User: A lone phenylalanine sits among the leucine, histidine and charged residues of this site, on a nuclear transport factor 2 family protein from Glutamicibacter. I have two sequences.

Target: MQVDIPGNCGNAPRHQIIIGIIEALHAKDLQALHERCAEDVRWEIAGSGKITGFEAIAQWAKSGTPTDSLKFSSVLTHGKEGSVDGICTDDSGASTHFSHVFQFASAGKNAKLKAVRSYFIPAAS

Starting minibinder: GRFRNNESDLQEVLLNAVRAADRRGMSEAEFEERYYEFFRRYFGVNREEFARAYRAARAEHERRLRQ

Computed backbone of the complex, before any changes:
């Protein structure tokens, strides 16, 4: 899986954390996801549904098509919140625009992820 | 809780973890330190089983890189 991150992320720990969560999701690195998630984490997929608890999220991650490339465009953080957007391409060559909004338990660097709301939009062919 | 205890599922999840760790340049010792407890908890493996599964996953990862 090829990962492309904007050059201006700097040393901001929360930027690396939210990038890492999405990398782990697409890589199906379940331990890396587990490290960042509260046990009762909620993951809402806009227009689809809501997934509650780490084990359900892990099963969802496993069910996805393999990702060949993951390109981030914006990475933003403020307080206990963060967001990323970008585009990913699966192993069939299909691309999807994504946006994720993260909510952490606190503003501290070791805070666990409590909630994510995700937007997935198929790219026009 | 535990995931379904399935040898094929363990191998797939472990291979994905090995690929991700290799991209980060993680040593075998560092991988065991960070990953063993997760696989013990969710797949029920001991350290010997984990080490054997890791070596198999590592070999498969290297084989795929050559293709």
């Amino acid at each position: 899986m090829q990962v492309d991150i904007p050059g201006n992320c700097g040393n901001a720990p929360r930027h690396q954390i939210i990038i890492g969560i999405i990398e782990a999701l697409h890589a199906k690195d379940l331990q890396a996801l587990h490290e960042r998630c509260a046990e009762d984490v909620r993951w809402e997929i806009a227009g689809s549904g809501k997934i509650t608890g780490f084990e359900a999220i892990a099963q969802w991650a496993k069910s996805g098509t393999p990702t060949d490339s993951l390109k981030f465009s914006s990475v933003l953080t403020h307080g206990k919140e963060g967001s990323v957007d970008g585009i990913c391409t699966d192993d069939s060559g299909a691309s999807t625009h994504f946006s994720h909004v993260f909510q952490f338990a606190s503003a501290g660097k070791n805070a666990k992820l409590k909630a994510v709301r995700s937007y997935f939009i198929p790219a026009a062919s | 809780g535990r995931f379904r205890n399935n040898e094929s599922d363990l191998q797939e999840v472990l291979l994905n973890a090995v690929r991700a760790a290799d991209r980060r340049g993680m040593s075998e010792a560092e991988f065991e330190e960070r990953y063993y407890e997760f696989f013990r908890r969710y797949f029920g493996v001991n350290r010997e089983e984990f080490a054997r599964a890791y070596r198999a996953a590592r070999a498969e990862h290297e084989r795929r890189l050559r293709q």

How do they meet?

Expert: The binder's first two helices and N-terminal loop lie against a mostly helical patch around that phenylalanine, the target's F54. All structures and binding changes here are computed, not measured.

User: What does Y to V at binder position 35 do?

Expert: Y35, in helix 2, hydrogen-bonds to the target's D29 and rests against D29 and Q31. With valine, predicted binding is much weaker. No reliable pose emerges, probably because valine lacks both the reach and the hydroxyl.

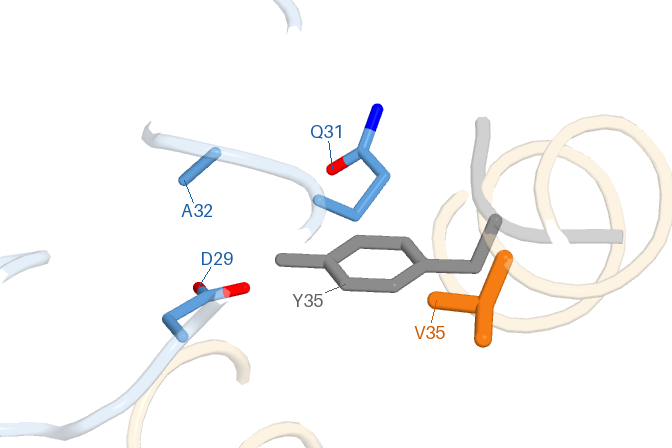
Y to V at position 35, overlaid on the earlier pose, with the old side chain gray, the new one orange and target residues D29, Q31 and A32 blue. Here and below, any dashes link polar atoms that lie close in one sampled model; a bond that most other predictions lack is treated as absent in the text.

User: And N to S at position 6?

Expert: This loop residue makes no lasting contact with the target. The modelled interface is essentially unchanged. Serine makes none either, and the starting sequence remains the best design so far.

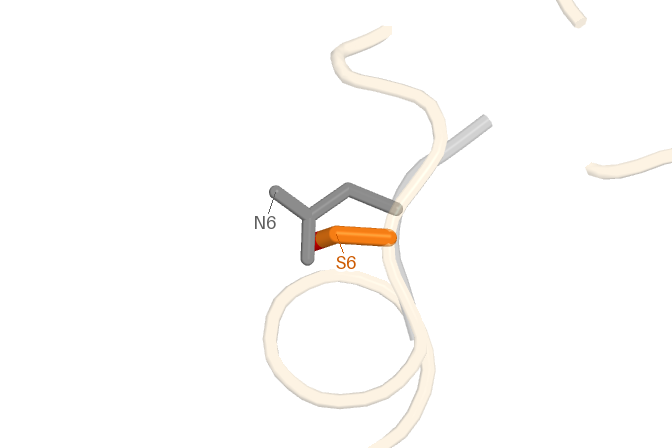
N to S at position 6, with no target residue near enough to draw.

User: How about F to E at position 38?

Expert: From helix 2, F38 nestles against the target's L30, Q31, H34 and F54. The substitution is predicted to be severely damaging. The candidate finds no convincing placement, likely because a charge replaces a ring in a largely nonpolar spot.

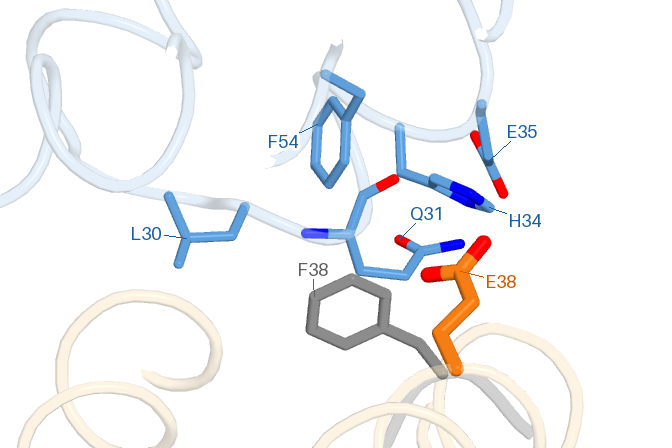
F to E at position 38, overlaid on the earlier pose, near target L30, Q31, H34, E35 and F54.

User: What about D to N at position 9?

Expert: D9, in helix 1, forms a salt bridge with the target's K62. The candidate underperforms badly in silico, with no dependable pose. Asparagine is similar in size but neutral, which suggests that the charge matters.

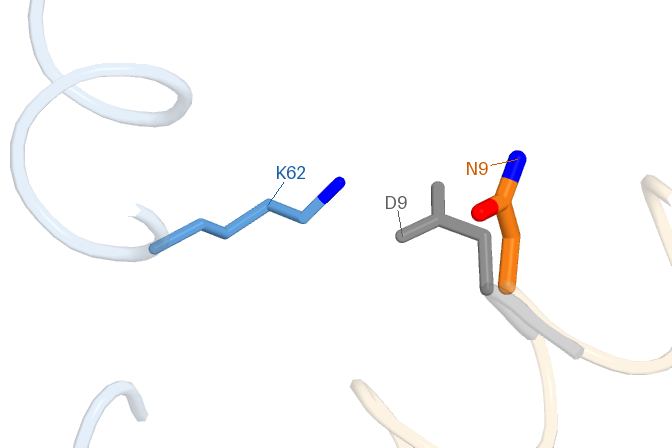
D to N at position 9, overlaid on the earlier pose, near target K62.

User: And R to H at position 34?

Expert: The binder's R34, in helix 2, makes a backbone hydrogen bond with the target's Q31 and a salt bridge with E35. The modelled interface deteriorates sharply. The binder sits differently, and histidine only leans on Q31, presumably too short and too weakly charged to pair with E35.

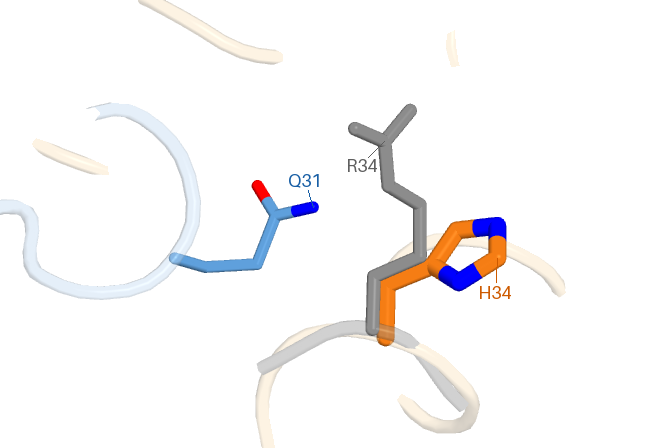
R to H at position 34 near target Q31, with the old binder overlaid on the new pose.

User: What if Y goes to M at position 35?

Expert: This replaces the tyrosine against the target's D29 and Q31. Predicted binding is far weaker, and the pose is unresolved. Methionine reaches further than valine, so the ring, the hydroxyl or both seem to be needed.

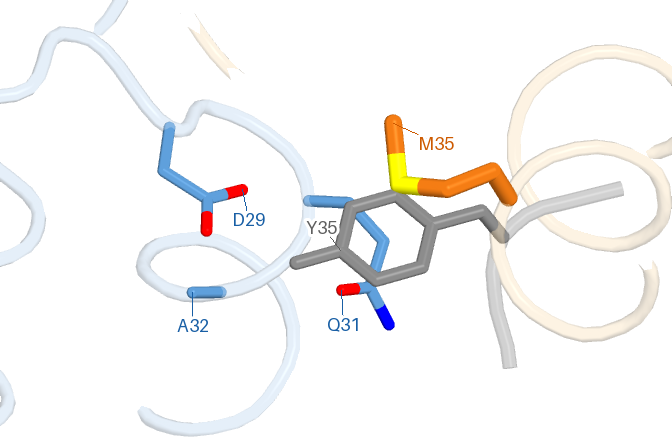
Y to M at position 35, overlaid on the earlier pose, near target D29, Q31 and A32.

User: R to P at position 34?

Expert: The arginine ties helix 2 to the target's Q31 and E35. Proline is predicted to be highly damaging, leaving no trustworthy pose. Like histidine, it probably cannot replace the salt bridge, and it may also distort the helix.

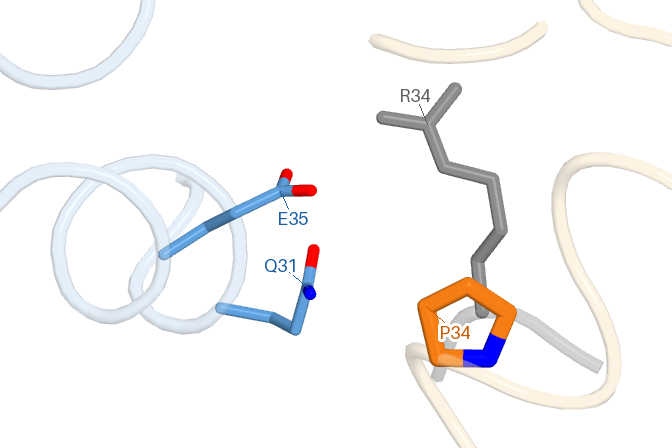
R to P at position 34, near target Q31 and E35.

User: How does N to D at position 16 fare?

Expert: N16, in helix 1, lies against the target's K28. The modelled interface improves, making this the best design so far, so D16 carries forward. Aspartate keeps the same contact. No salt bridge appears, but a negative charge near lysine plausibly helps.

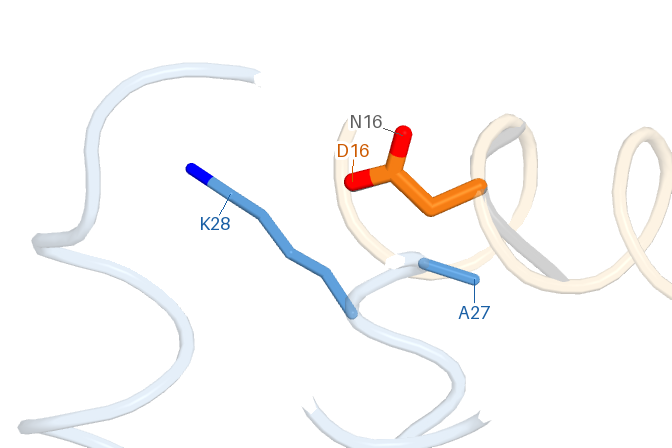
N to D at position 16, near target A27 and K28.

User: And F to V at position 38?

Expert: The ring sits against the target's L30, Q31, H34 and F54. With valine, the candidate heavily underperforms the best design so far in silico. In an altered pose, valine touches L30 and Q31 but not H34 or F54, apparently too small to span the patch.

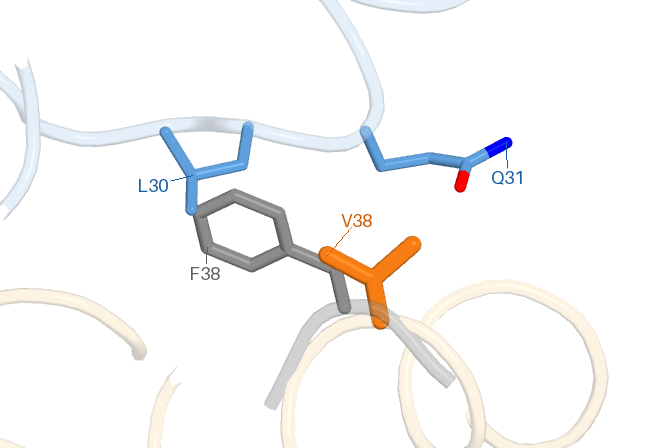
F to V at position 38 near target L30 and Q31, with the old binder overlaid on the new pose.

User: What about F to L at position 38?

Expert: This replaces the same ring, stretching from the target's L30 to F54. Predicted binding is much weaker, with no settled pose. Being nonpolar seems insufficient without the flat aromatic shape.

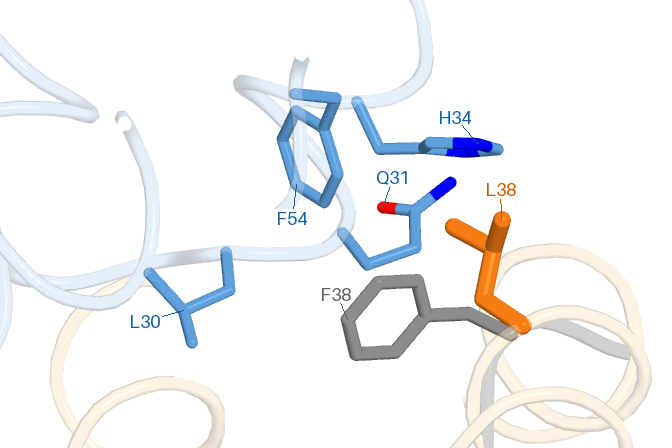
F to L at position 38, overlaid on the earlier pose, near target L30, Q31, H34 and F54.

User: A to T at position 17?

Expert: A17, in helix 1, only grazes the target's D29. The modelled interface deteriorates greatly, and no credible pose remains. So faint a contact hardly explains this, though branched threonine might crowd the spot or weaken the helix.

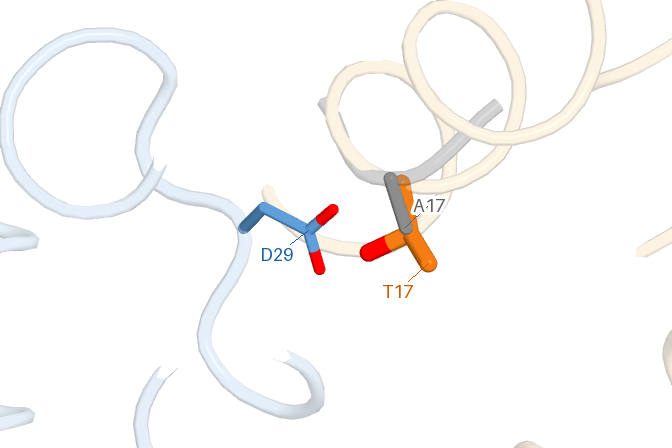
A to T at position 17, near target D29.

User: What does F to W at position 3 do?

Expert: In the best design so far, this loop residue just brushes the target's E55, A58 and Q59. Tryptophan is predicted to be tolerated, without a clear gain, and is not kept. It settles against L30 and A58, but the extra bulk appears to add little.

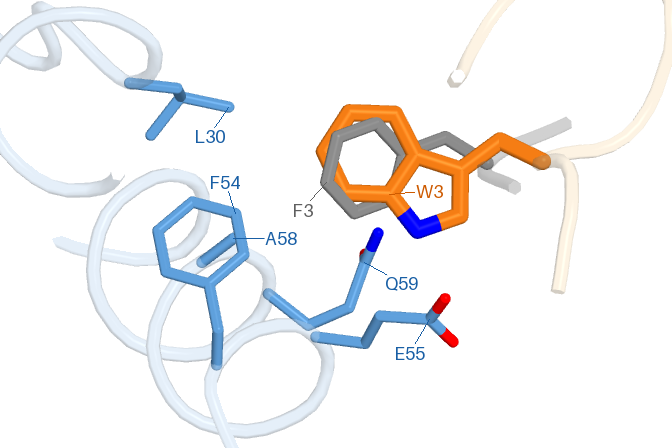
F to W at position 3, near target L30, F54, E55, A58 and Q59.

User: And Y to I at position 42?

Expert: Y42, in helix 2, hydrogen-bonds to the target's H34 and presses against H34, F54 and E55. Isoleucine leaves predicted binding far weaker. It makes no persistent contact, and a new salt bridge from the binder's E12 to the target's K62 does not compensate. The phenol's packing and hydrogen bond are likely both missed.

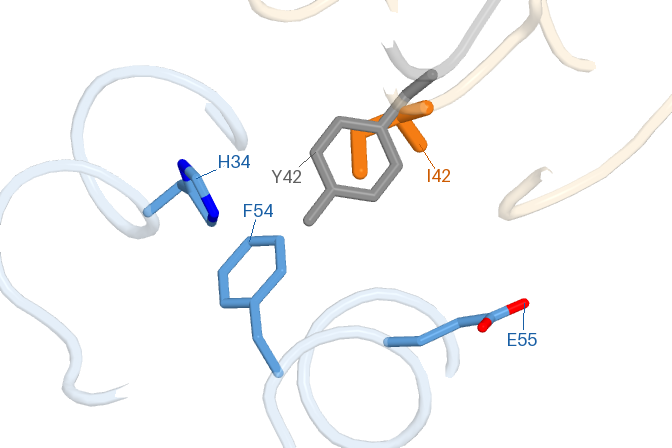
Y to I at position 42, near target H34, F54 and E55.

User: Y to R at position 42?

Expert: The tyrosine again starts against the target's H34, F54 and E55. This candidate underperforms severely in silico and has no reliable pose. Arginine offers length and hydrogen-bond donors, but presumably cannot reproduce the ring's fit.

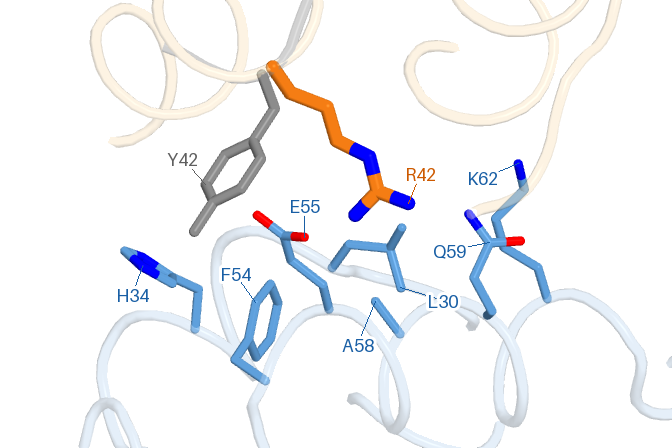
Y to R at position 42, overlaid on the earlier pose, near target residues including H34, F54 and E55.

User: How about F to L at position 3?

Expert: The phenylalanine only skims the target's E55, A58 and Q59. Leucine is predicted to be advantageous, and joins D16 in the best design so far. It packs against those residues and makes a backbone hydrogen bond with K62. The binder's R2 also gains packing and a salt bridge with E55, plus a backbone hydrogen bond with Q59. A smaller side chain may let the loop lie closer than either aromatic does.

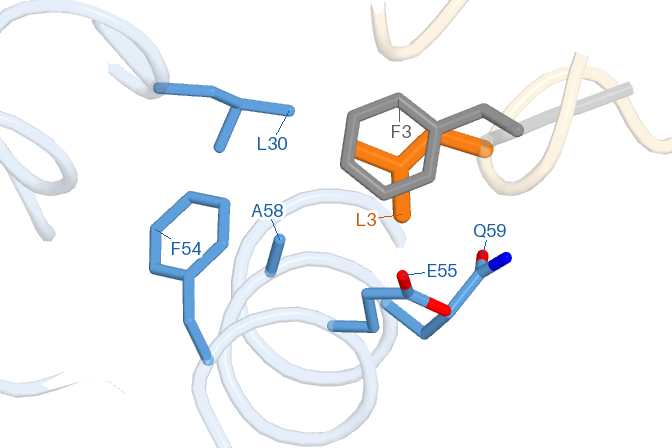
F to L at position 3, near target L30, F54, E55, A58 and Q59.

User: And F to Y at position 38?

Expert: F38 still contacts the target's L30, Q31, H34 and F54. The modelled interface deteriorates drastically, with no convincing pose. Only a hydroxyl is added, suggesting a snug site with no room or partner for it.

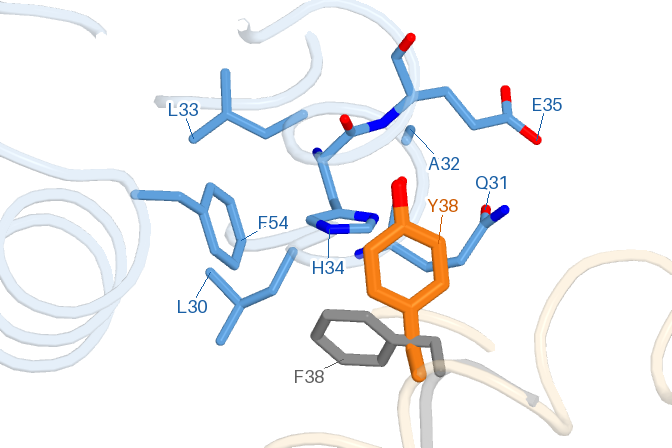
F to Y at position 38, overlaid on the earlier pose, near target residues including L30, Q31, H34 and F54.

User: What about F to L at position 38, now alongside L3?

Expert: The ring being replaced has the same neighbors, including the target's H34 and F54. Predicted binding is again much weaker, and the pose uncertain. The added loop contacts apparently cannot make up for the missing ring.

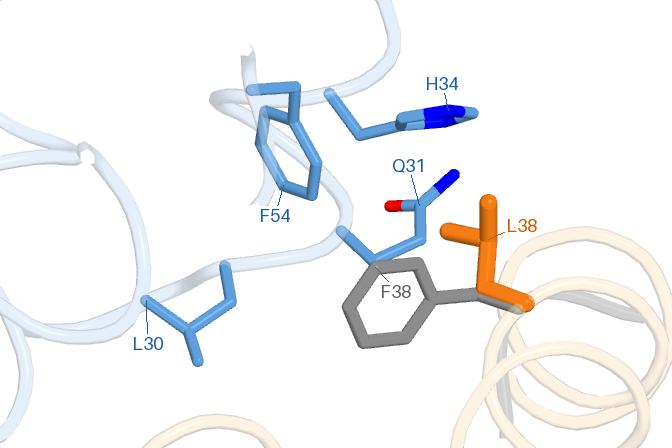
F to L at position 38, overlaid on the earlier pose, near target L30, Q31, H34 and F54.

User: D to F at position 9?

Expert: D9 pairs with the target's K62. The substitution is predicted to be very damaging. Phenylalanine lies against K62, which now forms a salt bridge with the binder's D16. The binder's L3 loses its packing on Q59 and backbone hydrogen bond with K62, and N5 loses its hydrogen bond to Q59. As with asparagine, removing this charge seems costly, perhaps because it positions the lysine.

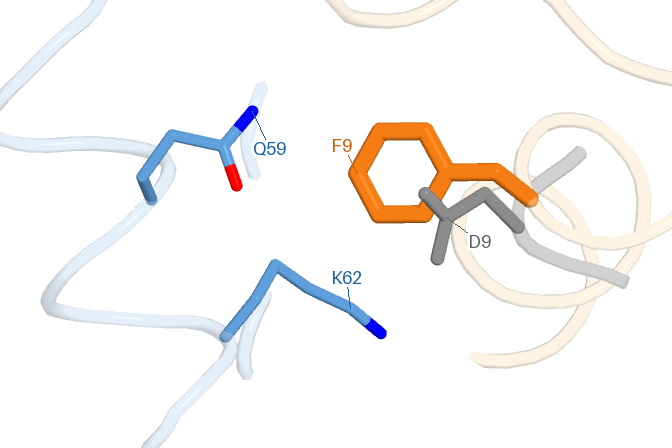
D to F at position 9, near target Q59 and K62.

User: Which design is best overall?

Expert: The one combining N to D at position 16 with F to L at position 3. It far outperforms the start in silico, with a confidently predicted interface.

Its sequence is: GRLRNNESDLQEVLLDAVRAADRRGMSEAEFEERYYEFFRRYFGVNREEFARAYRAARAEHERRLRQ

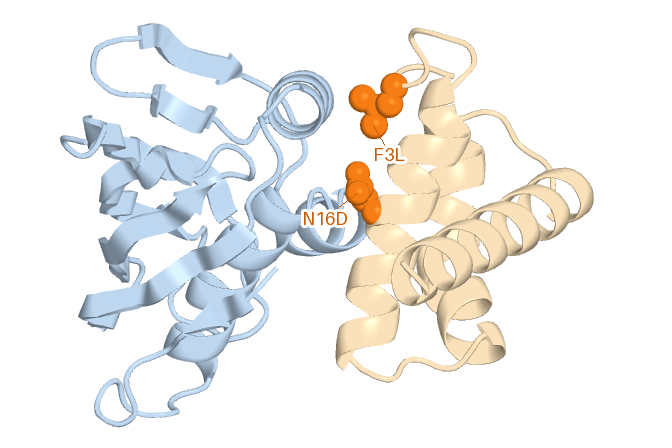
The final complex, with the target pale blue, the binder pale orange and the changed side chains as orange spheres.

User: What does this target want from a binder?

Expert: On helix 2, the predictions favor phenylalanine at 38 against the target's L30, Q31, H34 and F54, flanked by tyrosines at 35 and 42 that hydrogen-bond to its D29 and H34. They favor complementary charges too: aspartate at 9 for the target's K62, aspartate at 16 near K28, and arginine at 34 for E35. The binder's R24 and R41 pair with the target's D29 and E39, though neither is varied here. Leucine at 3 is preferred, apparently seating the loop against the target's E55, A58 and Q59.

The predictions argue against replacing the aromatics at 35, 38 and 42, even with tyrosine at 38, against removing the charges at 9 and 34, and against threonine for the small alanine at 17.